Designing a small helical binder for ubiquitin-conjugating enzyme E2 2

The starting design is a 64-residue minibinder with two helices, modelled against ubiquitin-conjugating enzyme E2 2 from Sordariomyceta.

Starting design: MKTIKELKKERKAAEKEMTAFLEMYGKAAEGEVDISDEEADNRFNAYQSRLKALQEAIEKLKKQ

Target: MSTVTGVAALLSRQLREIQKSKDLSGVSCGLISDANMFEWEIMLMISDDCKYYGGGNFRARLTFPPDYPLMPPSLTFQSPGIPFHPNVYPDGRLCISILHPPEEDQYGYEKASERWSPVQTPETILVSVLSLFHDLSDESPANVEAGKLLREEREGKHKEFRKAVRKSVRESLGED

A model of the two together, with the target as the first chain:
């Protein structure tokens, strides 16, 4: 009871700091409901000079557990315009190591130092998310098709990854 | 030299201390105690840093 109030107070401060921050150009954060500090609405407005995702306006929800910051929040991109991205499941859930709970690496694919740590904040998470649009990896993708198309496009076989990404960008803008 | 089991016990104790701080912080938000924003930041950062250090130590031993 009192711990949840403390987490809510911490989140309120962290939200205020992000809203004042000049380090997160292109990011808008707010509450979905003023009565719920544990659910944030995020808008990522991707710079036009980003190779694949430029001009996209991706909406997401950042959901915090009651035992934050011991446990990570989850981030889920919202329709329409879920980004076509190797780290984003088709249903919008973001899959990156810093959002995975400690000690859940059953398969040894992720370095232990790269999993969730309580030093992460909503601001550091959003910086990491922004970097995903610039630094793409085709290893262990959450979206297998996106990973495959990215790898094949890098090998010069087609431009289908770019086409799928641009479709998701247009959808994020309410086009098509 | 500490074992993984001993480090996990220390991590659990540190998590309990952080939880106790968050309970007190909730009381401050309700006006029951007085904690400055700077004091809260310093204490929260200290708990987070300690938990990070313990987690890194555990993972280092797991790799050996």
């Amino acid at each position: 009871m009192s711990t949840v109030t403390g987490v809510a107070a911490l989140l309120s401060r962290q939200l205020r700091e992000i809203q004042k921050s000049k380090d997160l150009s292109g990011v808008s954060c707010g509450l979905i409901s003023d009565a719920n500090m544990f659910e944030w609405e995020i808008m990522l407005m991707i710079s036009d000079d980003c190779k694949y995702y430029g001009g996209g306006n991706f909406r997401a929800r950042l959901t915090f557990p009651p035992d934050y910051p011991l446990m990570p929040p989850s981030l889920t991109f919202q329709s329409p315009g879920i980004p076509f991205h190797p780290n984003v499941y088709p249903d919008g859930r973001l899959c990156i190591s810093i959002l995975h709970p400690p000690e859940e690496d059953q398969y040894g694919y992720e370095k232990a130092s790269e999993r969730w740590s309580p030093v992460q904040t909503p601001e550091t998470i959003l910086v990491s998310v922004l970097s995903l649009f610039h630094d793409l990896s085709d290893e262990s993708p959450a979206n297998v098709e996106a990973g495959k198309l990215l790898r094949e496009e890098r090998e010069g076989k087609h431009k289908e990854f770019r086409k799928a990404v641009r479709k998701s960008v247009r959808e994020s803008l309410g086009e098509d | 030299m500490k074992t993984i089991k001993e480090l996990k016990k220390e991590r659990k104790a540190a998590e309990k201390e952080m939880t106790a701080f968050l309970e007190m912080y909730g009381k401050a938000a309700e006006g029951e105690v007085d904690i400055s924003d700077e004091e809260a930041d310093n204490r929260f950062n200290a708990y987070q840093s300690r938990l990070k250090a313990l987690q890194e130590a555990i993972e280092k031993l797991k790799k050996q």

The binder's Leu22, Tyr25 and Phe44 gather around Leu10 in the target's first helix. Its Glu15 and Met18 lie against target loop residues Leu70 and Pro69, while its Gln48, Leu51 and Lys52 meet another loop at Pro118 and Val119. Salt bridges join the binder's Lys8 and Arg11 to target Glu103, and its Asp41 to target Arg13.

All structures and binding effects here come from computation, not experiment. Each candidate makes substitutions in the binder and is compared with the working design, the best so far.

1. Q: What happens to predicted affinity with Arg11→Gln/Thr19→Ala? A: It holds steady, and the working design stays. Gln11 gives up the salt bridge to target Glu103, and Ala19, like the threonine, only grazes target Leu70. That bridge appears dispensable.

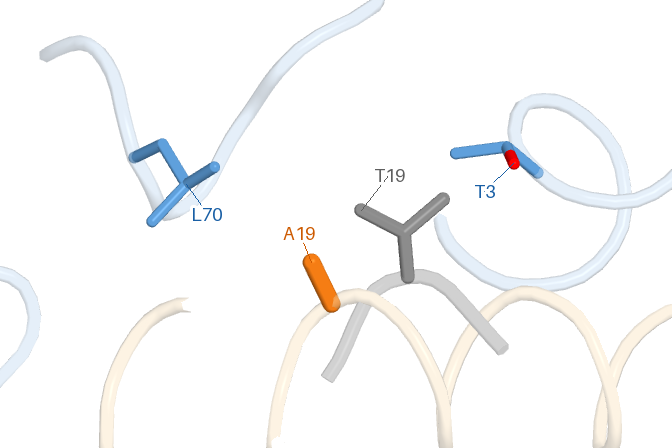
Thr19→Ala beside target Thr3 and Leu70, with the old side chain gray, the new one orange and target residues blue. In every panel, a dashed line is a polar contact in that particular model; the text goes by what most predictions agree on, which may be fewer bonds.

2. Q: Is Met18→Gln/Phe44→Tyr predicted to help or harm the complex? A: To harm it, so the pair is dropped. Met18 rests on target Pro69 and Phe44 on target Leu10, whereas the candidate has no reliable placement. Both substitutions bring polar groups to greasy contacts, a plausible cost.

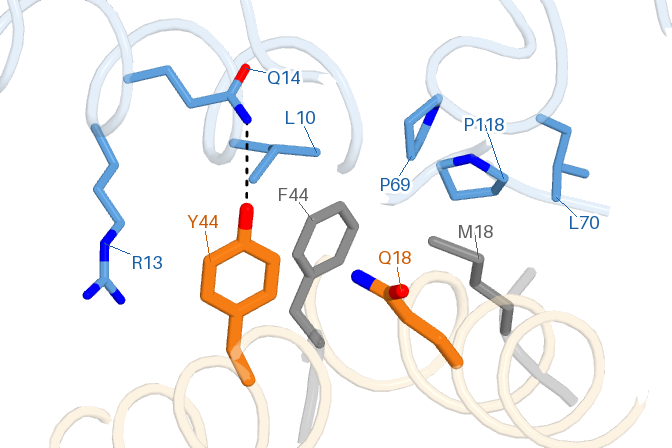
Phe44→Tyr and Met18→Gln with target Leu10, Arg13, Gln14, Pro69, Leu70 and Pro118.

3. Q: How does Leu22→Asn/Lys62→Met change modelled affinity? A: It lowers it sharply, and we discard the candidate, whose binding position is uncertain. Lys62 has no lasting contact to lose, but Leu22 sits against target Leu10. Suspicion falls on putting a polar amide into that hydrophobic contact.

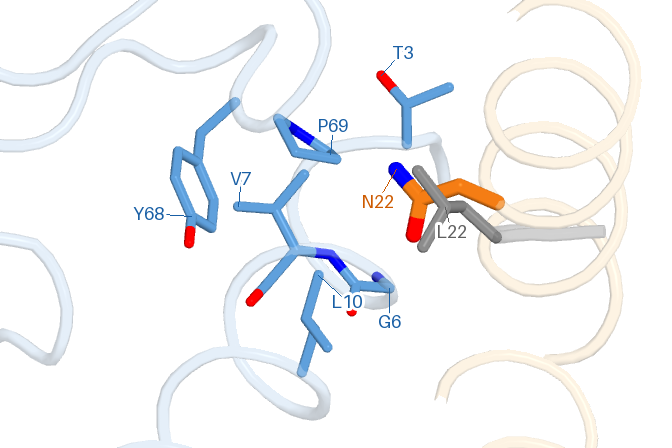
Leu22→Asn among target Thr3, Gly6, Val7, Leu10, Tyr68 and Pro69.

4. Q: Where does predicted affinity go with Glu23→Arg/Leu51→Arg? A: It falls, and neither is kept. Glu23 only brushes target Ser2 and Thr3, while Leu51 leans on target Pro118. A long, charged side chain may suit that proline ring poorly, but the candidate cannot be placed with enough certainty to tell.

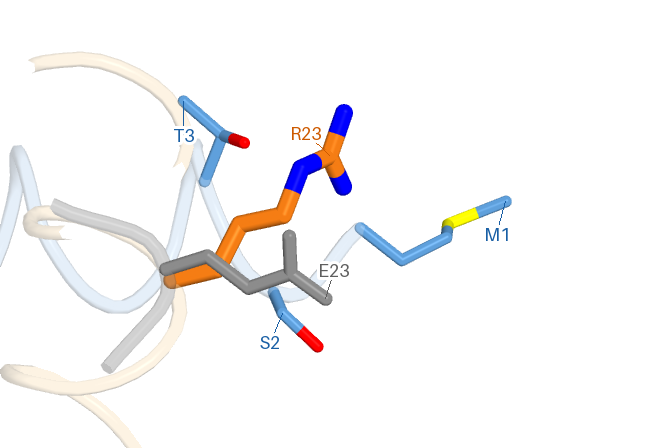
Glu23→Arg, overlaid on the earlier design's pose, near target Met1, Ser2 and Thr3.

5. Q: Does Tyr25→Trp/Lys62→Glu help or harm the modelled complex? A: It helps greatly, and this becomes the working design. Trp25 covers target Ala9 and Leu10 as tyrosine does, but with a broader ring. Position 62, previously free, now meets target Lys111 and hydrogen-bonds to the backbone of target Ala112, as does the binder's Gln55. Either substitution could be responsible.

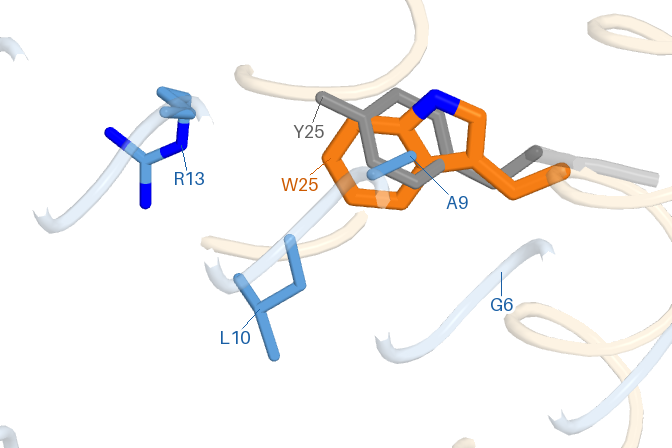
Tyr25→Trp beside target Gly6, Ala9, Leu10 and Arg13.

6. Q: How does Glu15→Pro/Glu23→Asp alter expected affinity? A: It lowers it, so we set the pair aside. Pro15 largely loses the glutamate's contact with target Leu70 and Pro118, and the shorter Asp23 withdraws from target Thr3. Contacts made by the binder's Lys8, Gln55 and Glu62 also vanish. Proline lacks a backbone NH and may distort the first helix.

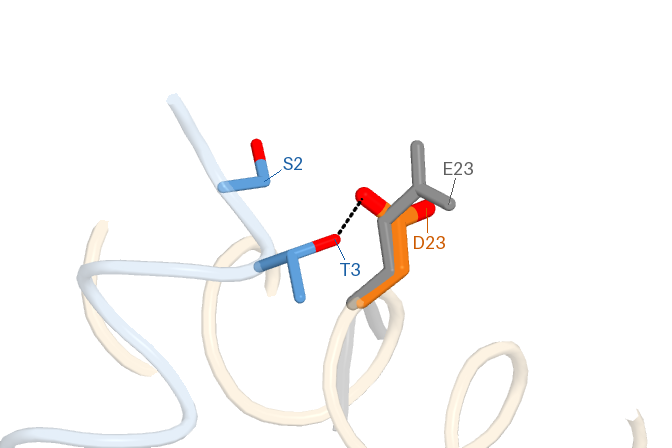
Glu23→Asp near target Ser2 and Thr3.

7. Q: What does Glu23→Asn/Lys27→Arg do to predicted affinity? A: It falls, and the working design stands. Asn23 loosens the contact with target Thr3, while Arg27 skims target Ser2 just as lysine does. Such small differences explain little.

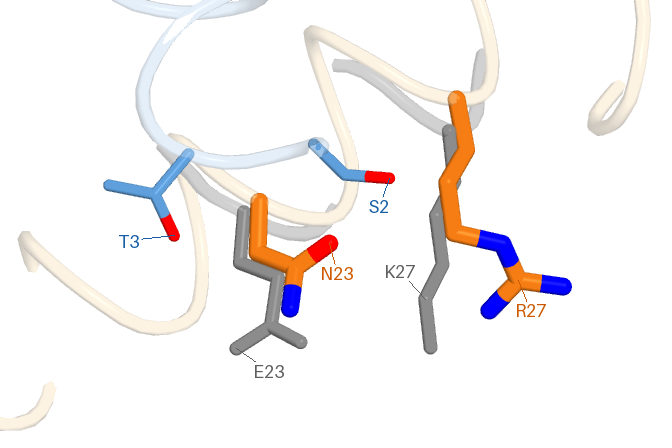
Glu23→Asn and Lys27→Arg near target Ser2 and Thr3.

8. Q: Is Ala29→Val/Asp37→Glu helpful or harmful in the model? A: Very helpful, and both are carried forward. Valine settles against target Thr5, which alanine hardly reaches. Glutamate, one carbon longer than aspartate, forms a new salt bridge with target Arg16. The binder's Thr19 also gains contact with target Leu70, and its Glu30 a hydrogen bond to target Ser2. Extra reach may help at both substituted positions.

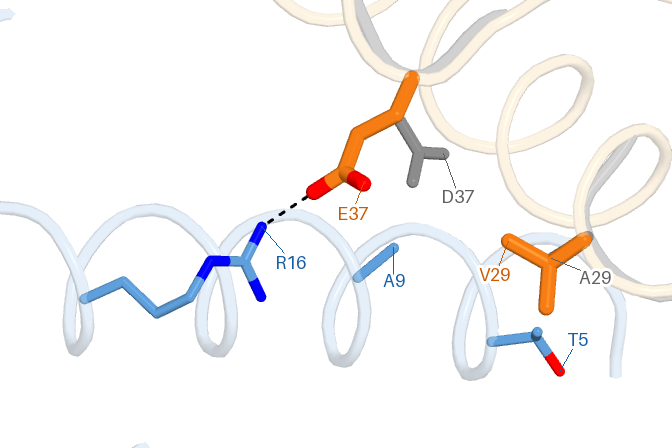
Ala29→Val and Asp37→Glu with target Thr5, Ala9 and Arg16.

9. Q: How does Met18→Leu/Glu23→Tyr affect computed affinity? A: It lowers it, and the pair is left behind. Tyr23 gains contact with target Ser2, but Leu18 nearly loses target Pro69 and leaves Pro118. The binder's Gln48 also loses its hydrogen bond to that Pro118. Methionine's long, flexible chain may fit between the prolines better than branched leucine.

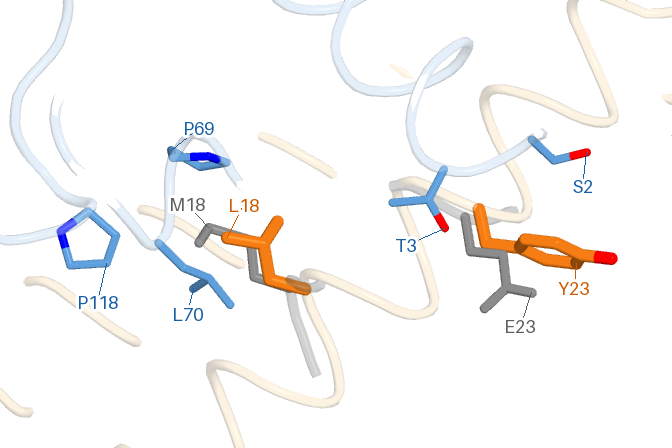
Met18→Leu and Glu23→Tyr with target Ser2, Thr3, Pro69, Leu70 and Pro118.

10. Q: What change in predicted affinity follows Leu22→Val/Glu30→Arg? A: A fall, so neither is adopted. Leu22 spans target Leu10 and Pro69, whereas the shorter valine touches target Gly6 and Val7 instead. Arg30 rests on target Ser2 but forfeits glutamate's hydrogen bonds to it and to Thr5. Both losses could matter.

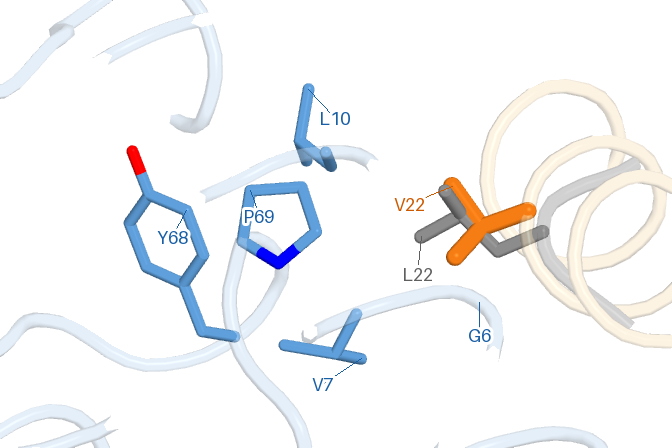
Leu22→Val among target Gly6, Val7, Leu10, Tyr68 and Pro69.

11. Q: Is Gln48→Ile/Glu62→Pro expected to help or harm binding? A: Neither; it is roughly neutral, and we keep the working design. Ile48 trades a hydrogen bond to the backbone of target Pro118 for nonpolar contact with target Val119. Pro62 lets go of target Lys111 and Ala112, while the binder's Lys63 picks up target Glu110. Unless gains mask the loss, Glu62's contacts seem to contribute little.

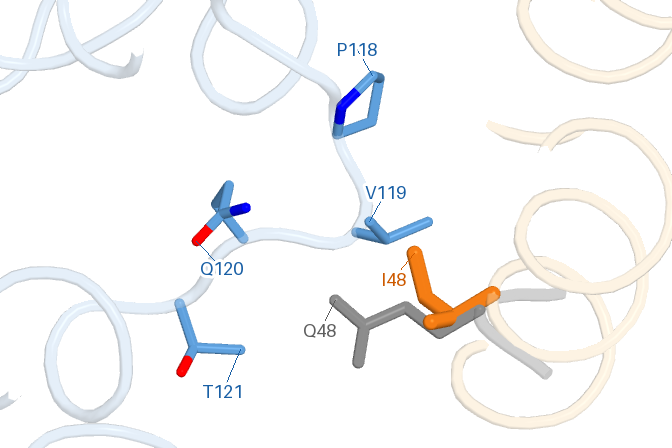
Gln48→Ile beside target Pro118, Val119, Gln120 and Thr121.

12. Q: How does Leu22→Val/Glu37→Trp change modelled affinity? A: It lowers it steeply, and the candidate is dropped. Val22 again abandons target Leu10 and Pro69, and uncharged Trp37 cannot keep the salt bridge to target Arg16. Since the other Val22 candidate suffers less, an acid at position 37 probably matters.

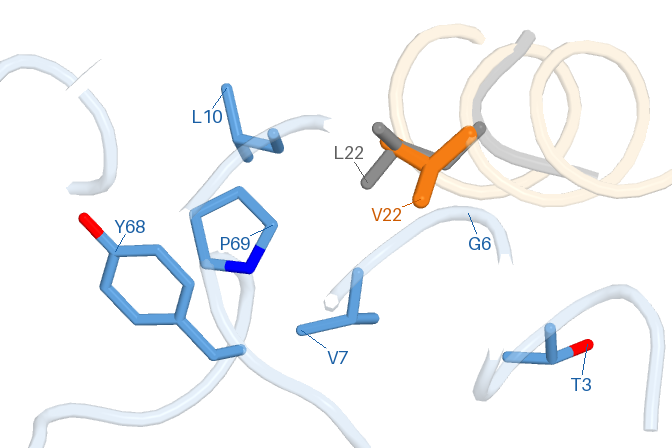
Leu22→Val with target Thr3, Gly6, Val7, Leu10, Tyr68 and Pro69.

13. Q: What becomes of predicted affinity with Arg11→Gln/Trp25→Tyr? A: It falls a long way, so the working design remains. Gln11 replaces a like-charge encounter with target Arg115 by a hydrogen bond, which looks benign. Tyr25 keeps target Ala9 but loses Leu10. Because Gln11 is tolerated in candidate 1, albeit in another background, the smaller ring is the likelier cause.

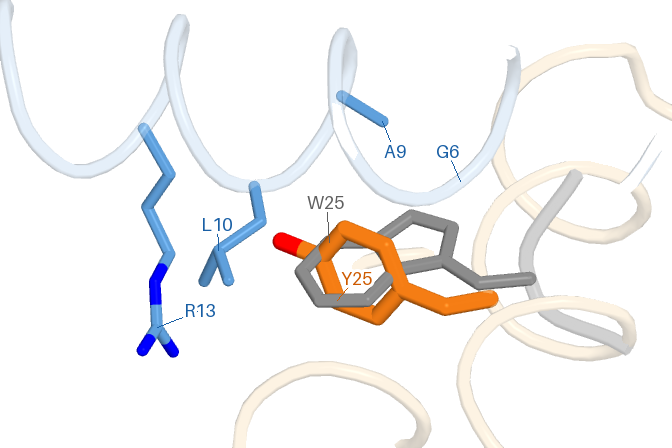
Trp25→Tyr beside target Gly6, Ala9, Leu10 and Arg13.

14. Q: Does Thr19→Val/Lys52→Leu help or harm the predicted complex? A: It makes little difference and is not retained. Valine, shaped much like threonine, preserves the contact with target Leu70. Leu52 scarcely reaches target Val119, where lysine's long chain rests. Added hydrophobicity brings no evident benefit here.

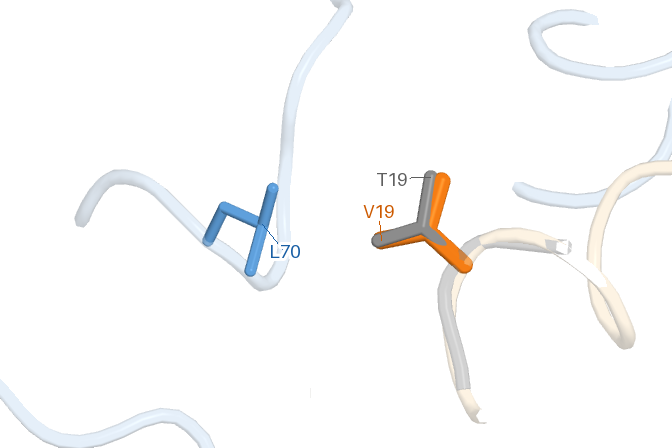
Thr19→Val against target Leu70.

15. Q: How does Glu23→Ser/Asp41→Met shift expected affinity? A: It raises it, giving a new working design. The small Ser23 fits against target Thr3, which glutamate now only grazes. Met41 gives up the salt bridge to target Arg13, yet still lies along that side chain and reaches target Leu10. The binder's Phe44 gains target Pro69. A fuller hydrophobic cluster may outweigh the lost charge pair, though the serine could contribute too.

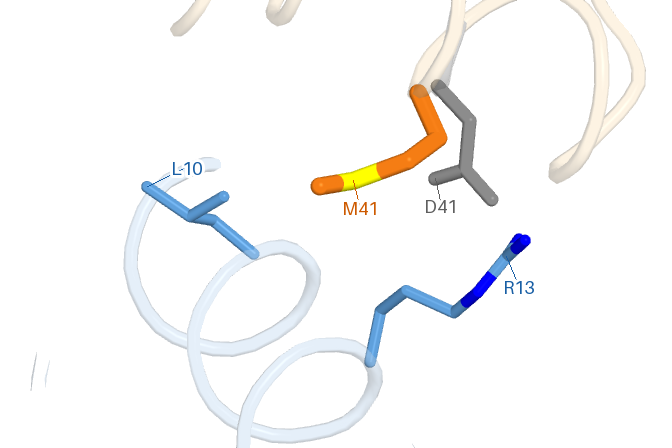
Asp41→Met beside target Leu10 and Arg13.

16. Q: What is the effect of Glu15→Lys/Gln55→Ala on predicted affinity? A: It holds steady, and the working design is unchanged. Lys15 keeps the contacts with target Leu70 and Pro118 and adds a salt bridge to target Glu110. Ala55 cannot hydrogen-bond to target Ala112, and the binder's Glu62 loses its bond there too. Gains and losses may cancel.

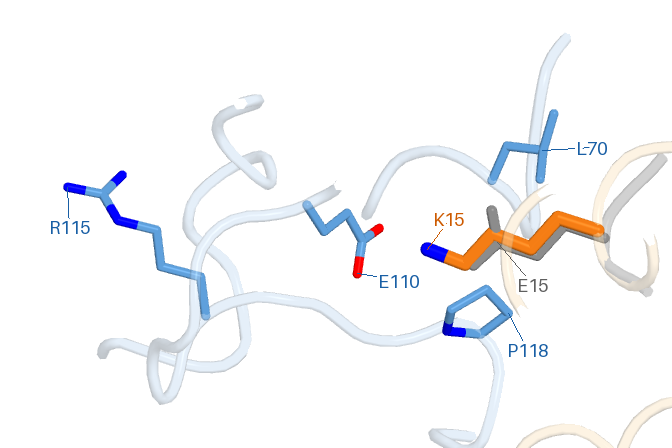
Glu15→Lys with target Leu70, Glu110, Arg115 and Pro118.

The best design overall is candidate 15, carrying Glu23→Ser/Tyr25→Trp/Ala29→Val/Asp37→Glu/Asp41→Met/Lys62→Glu. Its modelled interface is confident, and it is predicted to bind far better than the starting design.

Final design: MKTIKELKKERKAAEKEMTAFLSMWGKAVEGEVDISEEEAMNRFNAYQSRLKALQEAIEKLEKQ

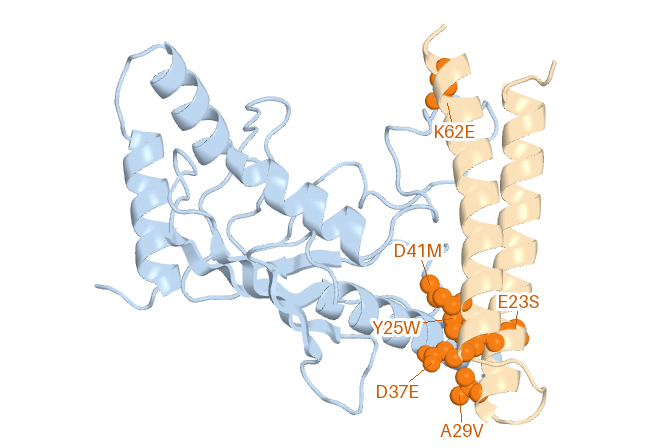
The whole final complex, with the target pale blue, the binder pale orange and side chains that differ from the start as orange spheres.

What does this target want? Substitutions come in pairs, so individual preferences are inferences, but the predictions favor a hydrophobic cluster around target Leu10 and Pro69, built from the binder's Met18, Leu22, Trp25, Met41 and Phe44. Around it, they favor a small serine at binder position 23 against target Thr3, valine at 29 against target Thr5, and glutamate at 30 for hydrogen bonds to target Ser2 and Thr5. Acidic partners suit the target's arginines: in the final model, the binder's Glu37 pairs with Arg16 and its Glu38 with Arg13.

The binder's contacts with the target loop from Glu110 to Val119 appear more negotiable, with changes at positions 48, 52, 55 and 62 tolerated. The predictions argue against polar or shorter side chains in the hydrophobic cluster, losing the acid at 37, arginine at 51, and proline in the middle of the binder's first helix.